A lone tryptophan sits on a loop of this target, an RHS repeat domain-containing protein from Eubacteriales, beside a run of strands rich in tyrosine and isoleucine. A helical minibinder of 63 residues is modelled against that surface. All structures and outcomes here are computed predictions, and real binding may differ.

The target: RNDRLRKEISPYGYEPESDDGAGVSYTYDSRGNRIRTTNALGEVVQELSYNLRNQPVIQEDTFGNRTELSYELDGKIKDVRRLGNGNRNHQRTLQQYEYNARGQITGVVDGNQNPISYDVDSWGRITGIGFADGVKEGYEYTPAGQVSRTIDGNGNAVQYRYNSLGKVSERTDQLGF

The starting binder: SDEAEELLREAPPPDDPEFRRFFRQYGGIAEAAAETGGPSSKRKLRAILQLIFAILIIFLANR

Folding the sequences together gives this model.
């Protein structure tokens, strides 16, 4: 690259950022994909690599975690693999995804082949979670999108009410307690 | 609930307001589920966090 930028290391504001956004910079490959995000201190906080269809296939976060992605032909993510943070951790964590006709996730299978299923309403909210042992738990919502009722795997229902701060203010089970 | 809420705060929010609203919706589920207590709370929380992680990855891939 050019040496005219290598010597130009800005000094330091003590104070960021807020409105400013100053100091965050992006680097792109020749096809226009963003491959690197750098904070004001010159530290790389995200790196991405892409396949020939311009889909990200490797992401590295601030903590050094690498996320590797594969894709179905239609462009949806098929599975995800992650290496641990330490240099001694060589195990892969593998998630595989299932989708309904709307493209919403309805299943995640972990690296030990344990499935978790999700029932999803037309608004994208989770109305049920199913576990490998057949236990299923249910959820209902207020118009504001807060959980108003849960039904556990034993059929016990709990109702929730919320205060003006959005925190749970009352909890009532089937027995009224 | 503290774990789920901490994870949501630690995850970098995307610039997309739709994604942030989506995150808040699922975070509320995790919070309410943790308050129900009991042995299934950890499994329930794990399932919600796995879904949130999957959605974050998908959203990242589609930006």
């Amino acid at each position: 690259r050019n040496d005219r930028l290598r010597k130009e290391i800005s000094p330091y504001g003590y104070e960021p950022e807020s409105d400013d956004g100053a100091g965050v910079s992006y680097t792109y490959d020749s096809r226009g994909n963003r491959i690197r995000t750098t904070n004001a201190l010159g530290e790389v906080v995200q790196e991405l690599s892409y396949n020939l269809r311009n889909q990200p296939v490797i992401q590295e976060d601030t903590f050094g975690n690498r996320t590797e992605l594969s894709y179905e032909l239609d462009g949806k993510i098929k599975d995800v693999r992650r290496l641990g943070n330490g240099n001694r951790n060589h195990q892969r964590t593998l998630q595989q995804y299932e989708y309904n006709a709307r493209g919403q996730i309805t299943g995640v299978v972990d690296g030990n082949q344990n499935p978790i299923s999700y029932d999803v309403d037309s608004w994208g909210r989770i109305t049920g979670i199913g576990f490998a042992d057949g236990v299923k738990e249910g959820y209902e919502y207020t118009p504001a999108g807060q959980v108003s009722r849960t039904i556990d795997g034993n059929g016990n229902a709990v109702q929730y009410r919320y205060n003006s701060l959005g925190k749970v203010s009352e909890r009532t089970d089937q027995l009224g307690f | 609930s503290d774990e789920a809420e901490e994870l949501l705060r630690e995850a970098p929010p995307p610039d997309d307001p739709e994604f942030r609203r989506f995150f808040r919706q699922y975070g509320g589920i995790a919070e309410a589920a943790a308050e129900t207590g009991g042995p299934s709370s950890k499994r329930k929380l794990r399932a919600i966090l796995q879904l949130i992680f999957a959605i974050l990855i998908i959203f990242l891939a589609n930006r």

Each candidate is compared with the parent, the best design so far. Three-letter names such as Trp123 refer to the target, while binder residues are spelled out.

We begin in the binder's second helix, with isoleucine 29 to phenylalanine and threonine 36 to methionine. The isoleucine nestles among Ile126, Tyr139, Tyr141 and Val147, and the threonine rests on Tyr160. The predicted affinity conferred by the pair about equals the parent's. Methionine adds Val147 and Thr150, but phenylalanine gives up Ile126 and Tyr141, so gains and losses may cancel.

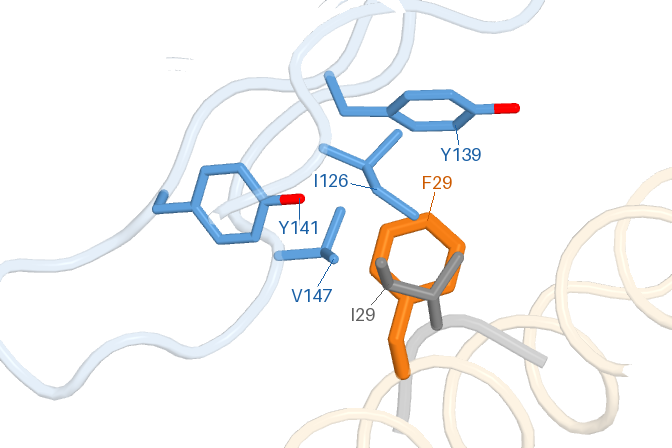
Isoleucine 29 to phenylalanine near Ile126, Tyr139, Tyr141 and Val147, with the old side chain gray, the new one orange and the target's residues blue. Each close-up shows one of several predicted models, with close polar atoms joined by dashes; a bond that most other predictions lack is treated as absent in the text.

Next come tyrosine 26 to glutamine and, in the third helix, lysine 44 to alanine. The tyrosine lies against Ile126 and hydrogen-bonds to the Gly124 backbone, while the lysine meets Tyr139 and forms a salt bridge with Glu137. Swap these in and the design is expected to bind much like the parent. Both replacements only graze the target, suggesting that neither original is essential here.

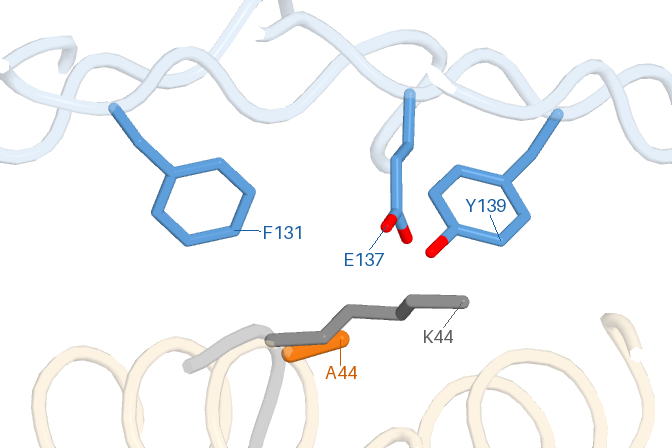
Lysine 44 to alanine, with Phe131, Glu137 and Tyr139.

Alanine 54 to serine alters a contact with Tyr97, and leucine 60 to histidine changes a residue with no steady partner. Incorporating both is predicted to leave affinity about the same. Serine keeps Tyr97, and histidine brushes Gln46 and Gln59. The binder shifts, gaining backbone hydrogen bonds to Ile105 and Gly124 but losing tyrosine 26's earlier contacts, apparently an even trade.

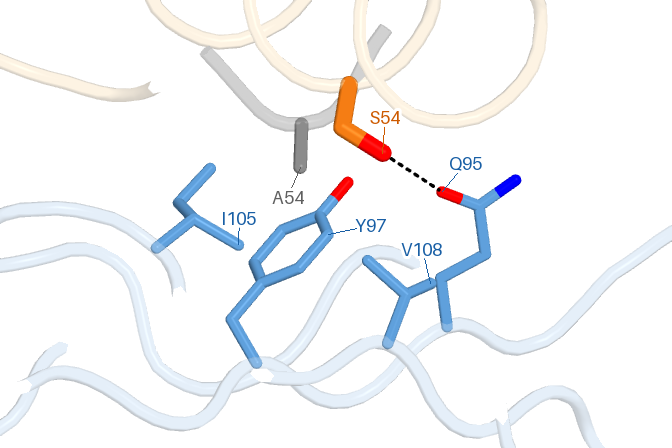
Alanine 54 to serine, with Gln95, Tyr97, Ile105 and Val108.

Still on the starting design, phenylalanine 22 to glutamine accompanies isoleucine 29 to leucine. The phenylalanine has no lasting target contact, while the isoleucine occupies the patch around Ile126 and Tyr139. The short version: far better predicted binding, and this becomes the parent. Leucine keeps Ile126 and Tyr139 but drops Tyr141 and Val147, and glutamine finds no partner. The contacts do not explain the gain, and either mutation could be responsible.

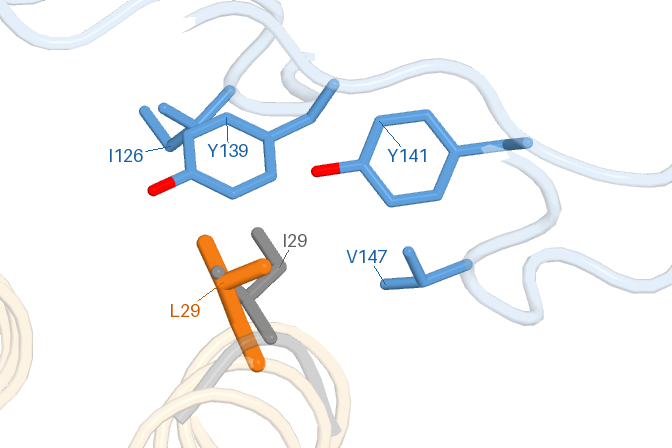
Isoleucine 29 to leucine, with Ile126, Tyr139, Tyr141 and Val147.

The next candidate combines tyrosine 26 to arginine with alanine 61 to leucine. In this parent the tyrosine rests on Ile126, and the alanine, at the end of the third helix, skims Pro56, Leu69, Tyr71 and Ile77. The pair makes for a looser binder in the model. Arginine keeps Ile126 and bonds to the Gly124 backbone. Leucine reaches Leu69, but isoleucine 58 loses Ile77, so the extra bulk may nudge the helix away.

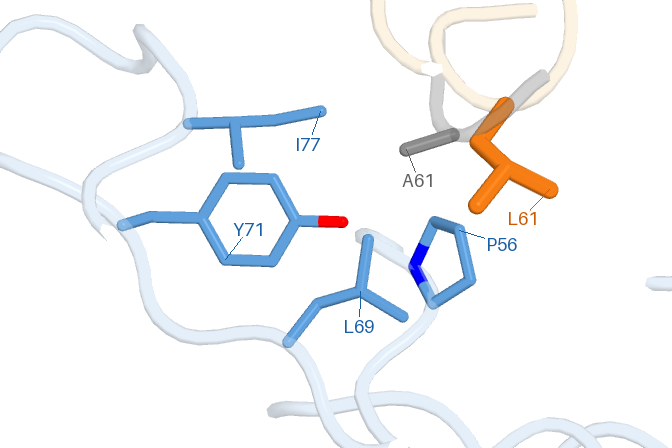
Alanine 61 to leucine, with Pro56, Leu69, Tyr71 and Ile77.

Tyrosine 26 to arginine returns with lysine 44 to alanine, changing the residues that face Ile126 and Glu137. Under these mutations, the interface is expected to weaken. Arginine again reaches Gly124, while alanine forfeits the salt bridge. Since the starting design tolerated that alanine, suspicion falls on arginine, perhaps a poor match for greasy Ile126, although the parent has changed too.

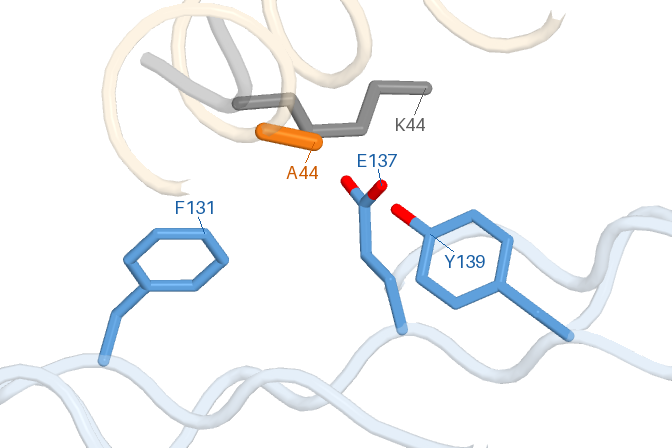
Lysine 44 to alanine, with Phe131, Glu137 and Tyr139.

In the third helix, arginine 43 to tyrosine joins phenylalanine 53 to methionine. The arginine lies on Phe131 and pairs with Asp133, and the phenylalanine leans on Gln95. The computed affinity trails the parent's by a long way, and the model finds no convincing placement. Tyrosine cannot replace the charge pairing, a plausible cause, though methionine may contribute.

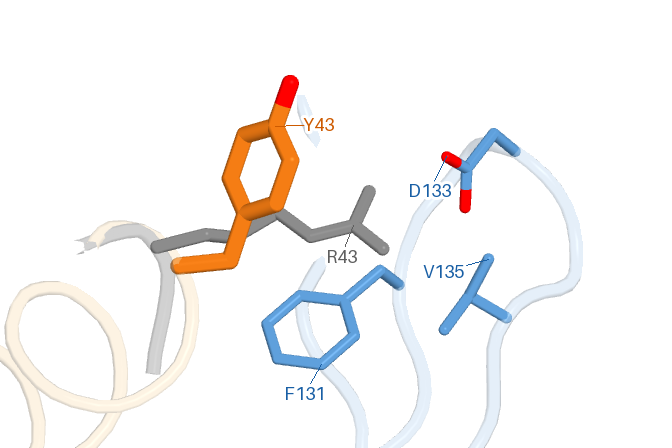
Arginine 43 to tyrosine, with Phe131, Asp133 and Val135.

Now take alanine 54 to threonine and isoleucine 57 to valine. The alanine sits on Tyr97, and the isoleucine lightly touches Leu69, Ile77, Val80 and Tyr97. With both swapped in, the design ends up a weaker binder by prediction. Threonine adds Ile105 and valine settles on Ile77 and Val80, but leucine 51 loses Ile105 and glutamine 50 loses a backbone hydrogen bond with Gln95. Both newcomers branch close to the backbone, which helices tend to dislike.

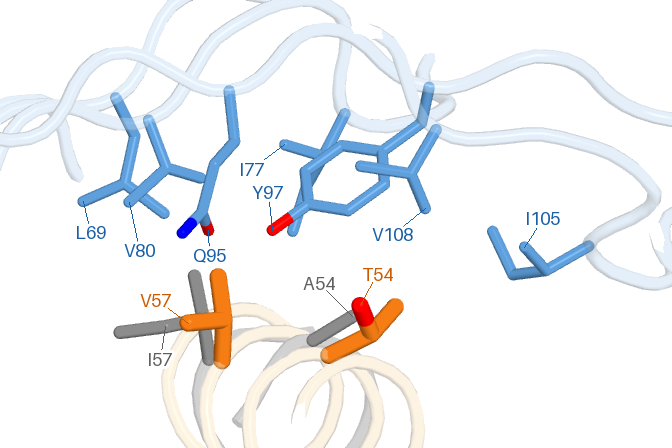
Alanine 54 to threonine and isoleucine 57 to valine, with Ile77, Val80, Tyr97 and Ile105.

Glutamate 10 to proline changes a binder loop residue that hydrogen-bonds to Thr62 and sits near the like-charged Asp61. With it comes isoleucine 57 to glutamate, at the edge of Leu69, Ile77 and Val80. Incorporating them is predicted to reduce affinity sharply. Proline makes no steady contact, and both contacts with Gln95, from binder positions 50 and 53, disappear. The new glutamate pairs with Arg82 and bonds to Tyr97, but that may not repay the cost of a charge beside hydrophobic residues.

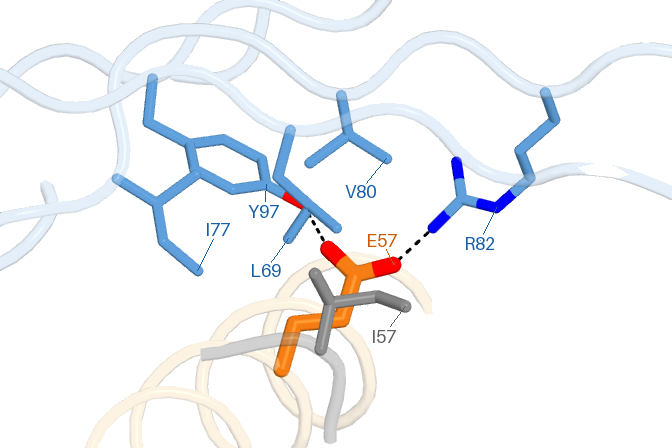
Isoleucine 57 to glutamate, with Leu69, Ile77, Val80, Arg82 and Tyr97.

Arginine 21 to lysine affects a hydrogen bond to the Trp123 backbone, and lysine 44 to glutamate affects the salt bridge with Glu137. In short, predicted binding is worse. The new lysine hardly reaches Trp123. The glutamate bonds to Tyr139 but faces Glu137 with the same charge, so repulsion is a likely factor.

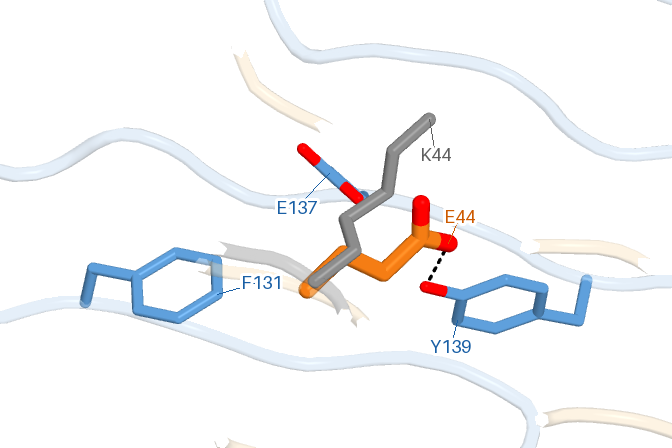
Lysine 44 to glutamate, with Phe131, Glu137 and Tyr139.

Three mutations arrive together: alanine 11 to glycine, alanine 54 to asparagine and isoleucine 57 to tyrosine. The old residues respectively graze Gln46, rest on Tyr97 and skim the Leu69 patch. The trio is expected to make a tighter binder, and it becomes the parent. Glycine has no steady contact, while asparagine meets Tyr97 and Ile105 and hydrogen-bonds to Tyr99. Tyrosine covers Leu69, Ile77 and Val80 and bonds to Arg82, seemingly suiting a greasy patch with a polar rim. The whole binder also shifts, so credit is hard to divide.

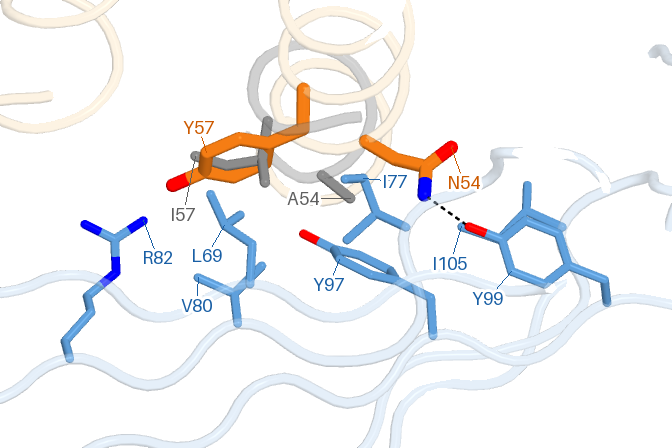
Isoleucine 57 to tyrosine and alanine 54 to asparagine, with Leu69, Ile77, Val80, Arg82, Tyr97 and Tyr99.

On this parent, glycine 28 to lysine pairs with alanine 47 to glycine. The original glycine just brushes Val147. The alanine tucks against Ile116, Ile129 and Phe131, its backbone bonded to Tyr118. Under this pair, the modelled interface becomes far weaker, with no reliable pose. Losing the methyl group could leave a gap and loosen the helix, or lysine could crowd the target.

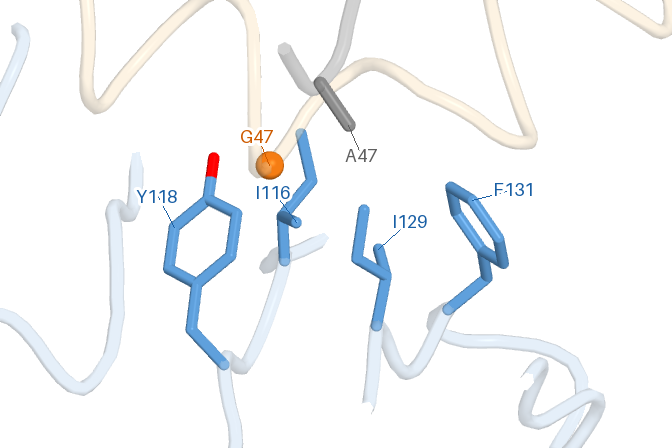
Alanine 47 to glycine, laid onto the parent's pose, with Ile116, Tyr118, Ile129 and Phe131.

The second helix takes glutamine 25 to leucine, leucine 29 to lysine and alanine 32 to aspartate. Glutamine 25 rests on Arg125 and bonds to the Ile126 backbone, leucine 29 contacts Ile126 and Tyr139, and alanine 32 skims Thr150 and Tyr160. Predicted affinity falls far below the parent's, and no dependable complex emerges. Removing a hydrogen bond while putting charges on a largely hydrophobic face probably accounts for it.

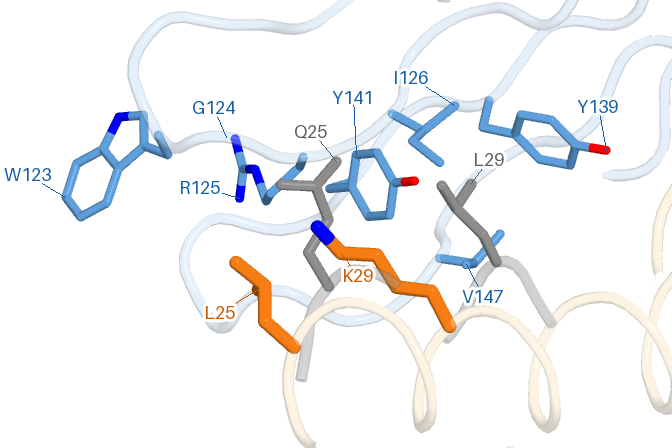
Leucine 29 to lysine and glutamine 25 to leucine, with Arg125, Ile126, Tyr139 and Val147.

Tyrosine 26 to methionine changes what is now a glancing contact with Ile126, alongside leucine 29 to proline, over Ile126 and Tyr139. Swap these in and the model expects a much weaker binder, one it cannot place with confidence. Proline is the natural suspect, since it interrupts a helix's backbone hydrogen bonds.

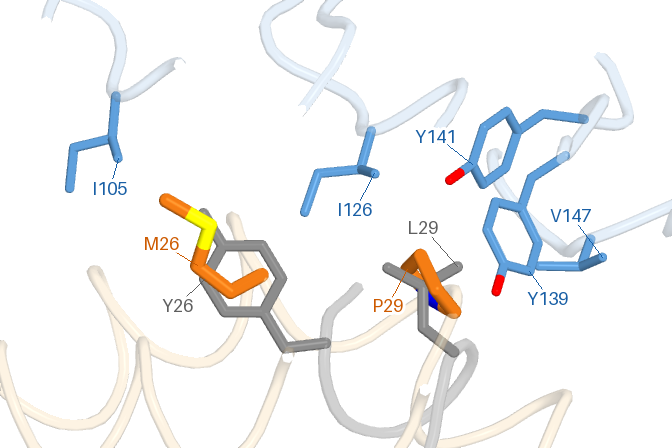
Leucine 29 to proline and tyrosine 26 to methionine, with Ile105, Ile126 and Tyr139.

Tyrosine 26 to methionine, beside Ile126, appears again with alanine 47 to valine, against Ile116, Ile129 and Phe131. Incorporating these is predicted to cut affinity steeply, leaving the pose uncertain. Valine may be too wide for the alanine's niche, although the recurring methionine cannot be cleared.

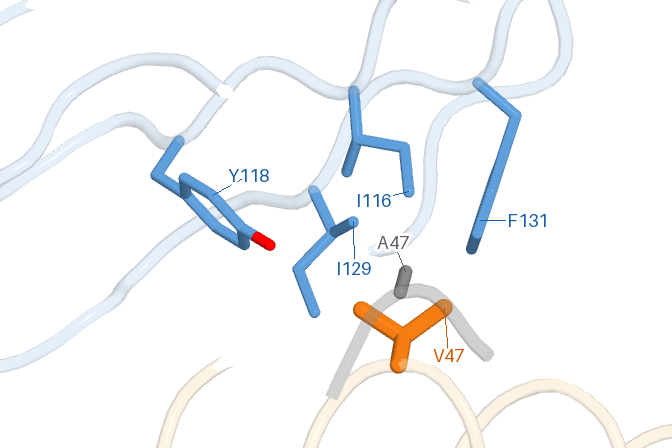
Alanine 47 to valine, with Ile116, Tyr118, Ile129 and Phe131.

Isoleucine 48 to asparagine alters a faint contact with Ile129, and alanine 61 to valine alters a residue now seated on Pro56 and Tyr71. The short version is far worse computed binding, without a trustworthy pose. Valine may crowd the target, or asparagine may unsettle the binder's own packing.

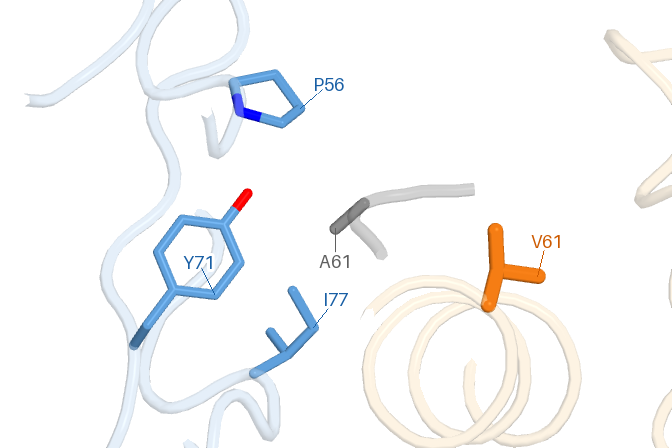
Alanine 61 to valine, laid onto the parent's pose, with Pro56, Tyr71 and Ile77.

Another candidate carries glutamate 10 to lysine, glutamate 35 to glutamine and alanine 47 to leucine. Glutamate 10 now bonds to Gln46, glutamate 35 grazes Tyr160 and Arg171, and the alanine fills its niche by Ile129. Together they make a far looser binder in the prediction, with no settled placement. Glycine, valine and leucine at 47 have all accompanied large losses, hinting at a space sized for alanine, though none is tested alone.

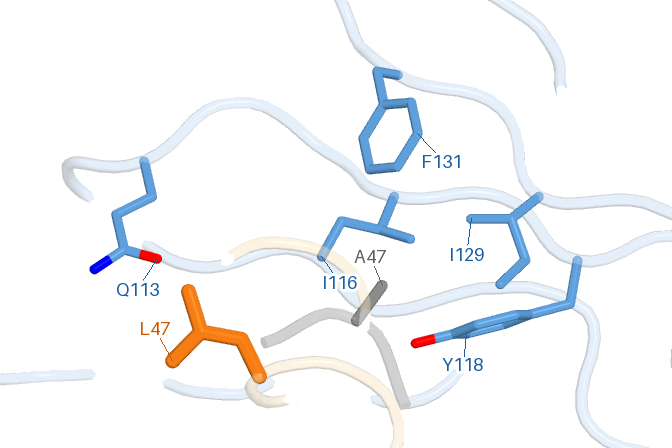
Alanine 47 to leucine, laid onto the parent's pose, with Ile116, Tyr118, Ile129 and Phe131.

Arginine 43 to tryptophan replaces the partner of Phe131 and Asp133, and alanine 61 to methionine replaces that of Pro56 and Tyr71. Under these mutations, the interface is expected to become much weaker, and the model offers no credible pose. Either could be the cause, since an aromatic at 43 and extra bulk at 61 have each featured in earlier losses.

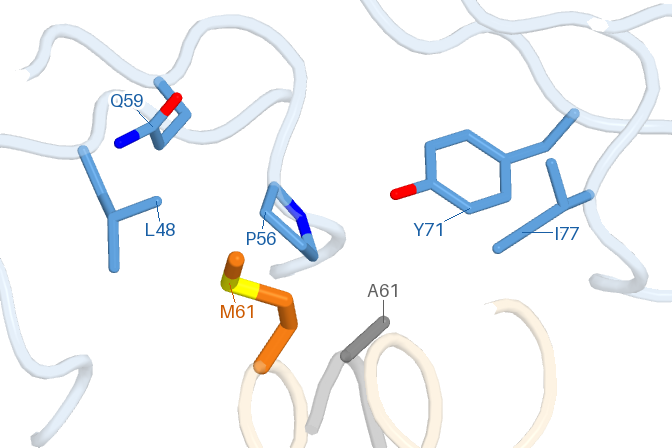
Alanine 61 to methionine, with Leu48, Pro56, Tyr71 and Ile77.

Alanine 32 to leucine comes with isoleucine 48 to valine. The alanine hardly reaches Thr150 and Tyr160, and the isoleucine only grazes Ile129. The predicted affinity conferred by the pair exceeds the parent's, and both are kept. Leucine lies against Val147 and Tyr160, tyrosine 26 regains its hold on Ile126, and valine stays marginal. Filling hydrophobic space at 32 is the likelier explanation, though the two are not separated.

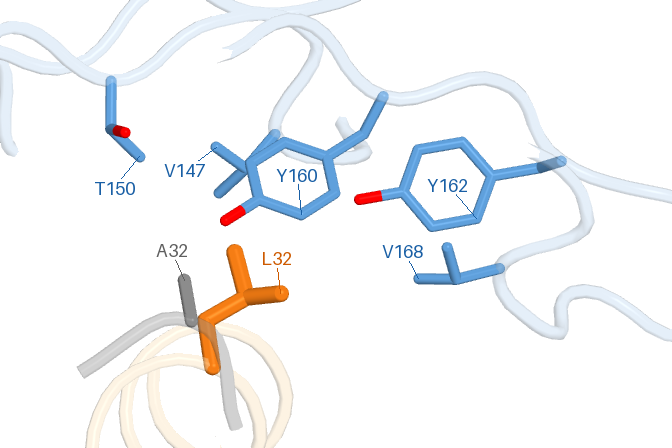
Alanine 32 to leucine, with Val147, Thr150 and Tyr160.

That candidate is the best overall, with a confidently modelled interface and far better predicted binding than the start. It carries glycine 11, glutamine 22, leucines 29 and 32, valine 48, asparagine 54 and tyrosine 57.

The final binder: SDEAEELLREGPPPDDPEFRRQFRQYGGLAELAAETGGPSSKRKLRAVLQLIFNILYIFLANR

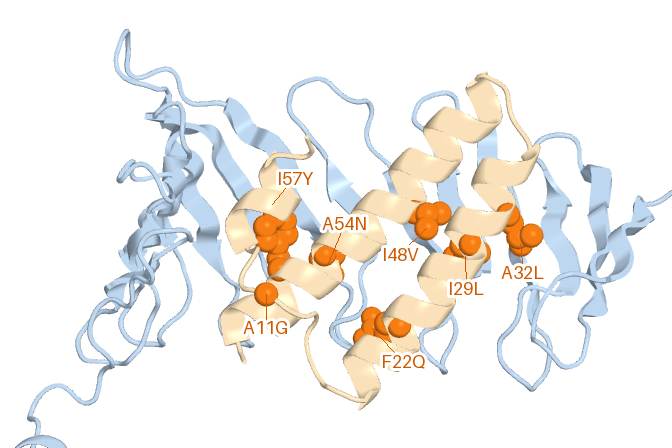
The final complex, with the target pale blue, the binder pale orange and side chains that differ from the start as orange spheres.

The predictions favor a binder whose second and third helices carry the interface. On the second, they favor leucines at 29 and 32 for the surface formed by Ile126, Tyr139, Val147 and Tyr160, with glutamine 25 bonding to the target's backbone and tyrosine 26 beside Ile126. On the third, they favor arginine 43 opposite Asp133, small alanines at 47 and 61, and leucine 51 against Ile105, Tyr118 and Ile126. Asparagine 54 offers a hydrogen bond to Tyr99, and tyrosine 57 spreads an aromatic ring over Leu69, Ile77 and Val80. Lysine 44 complements Glu137, though it appears less essential.

They disfavor charges at 29, 32 and 57, an acid at 44, proline within the second helix, aromatics at 43, any size change at 47 and added bulk at 61. Because the mutations always come in groups, each of these preferences remains an inference.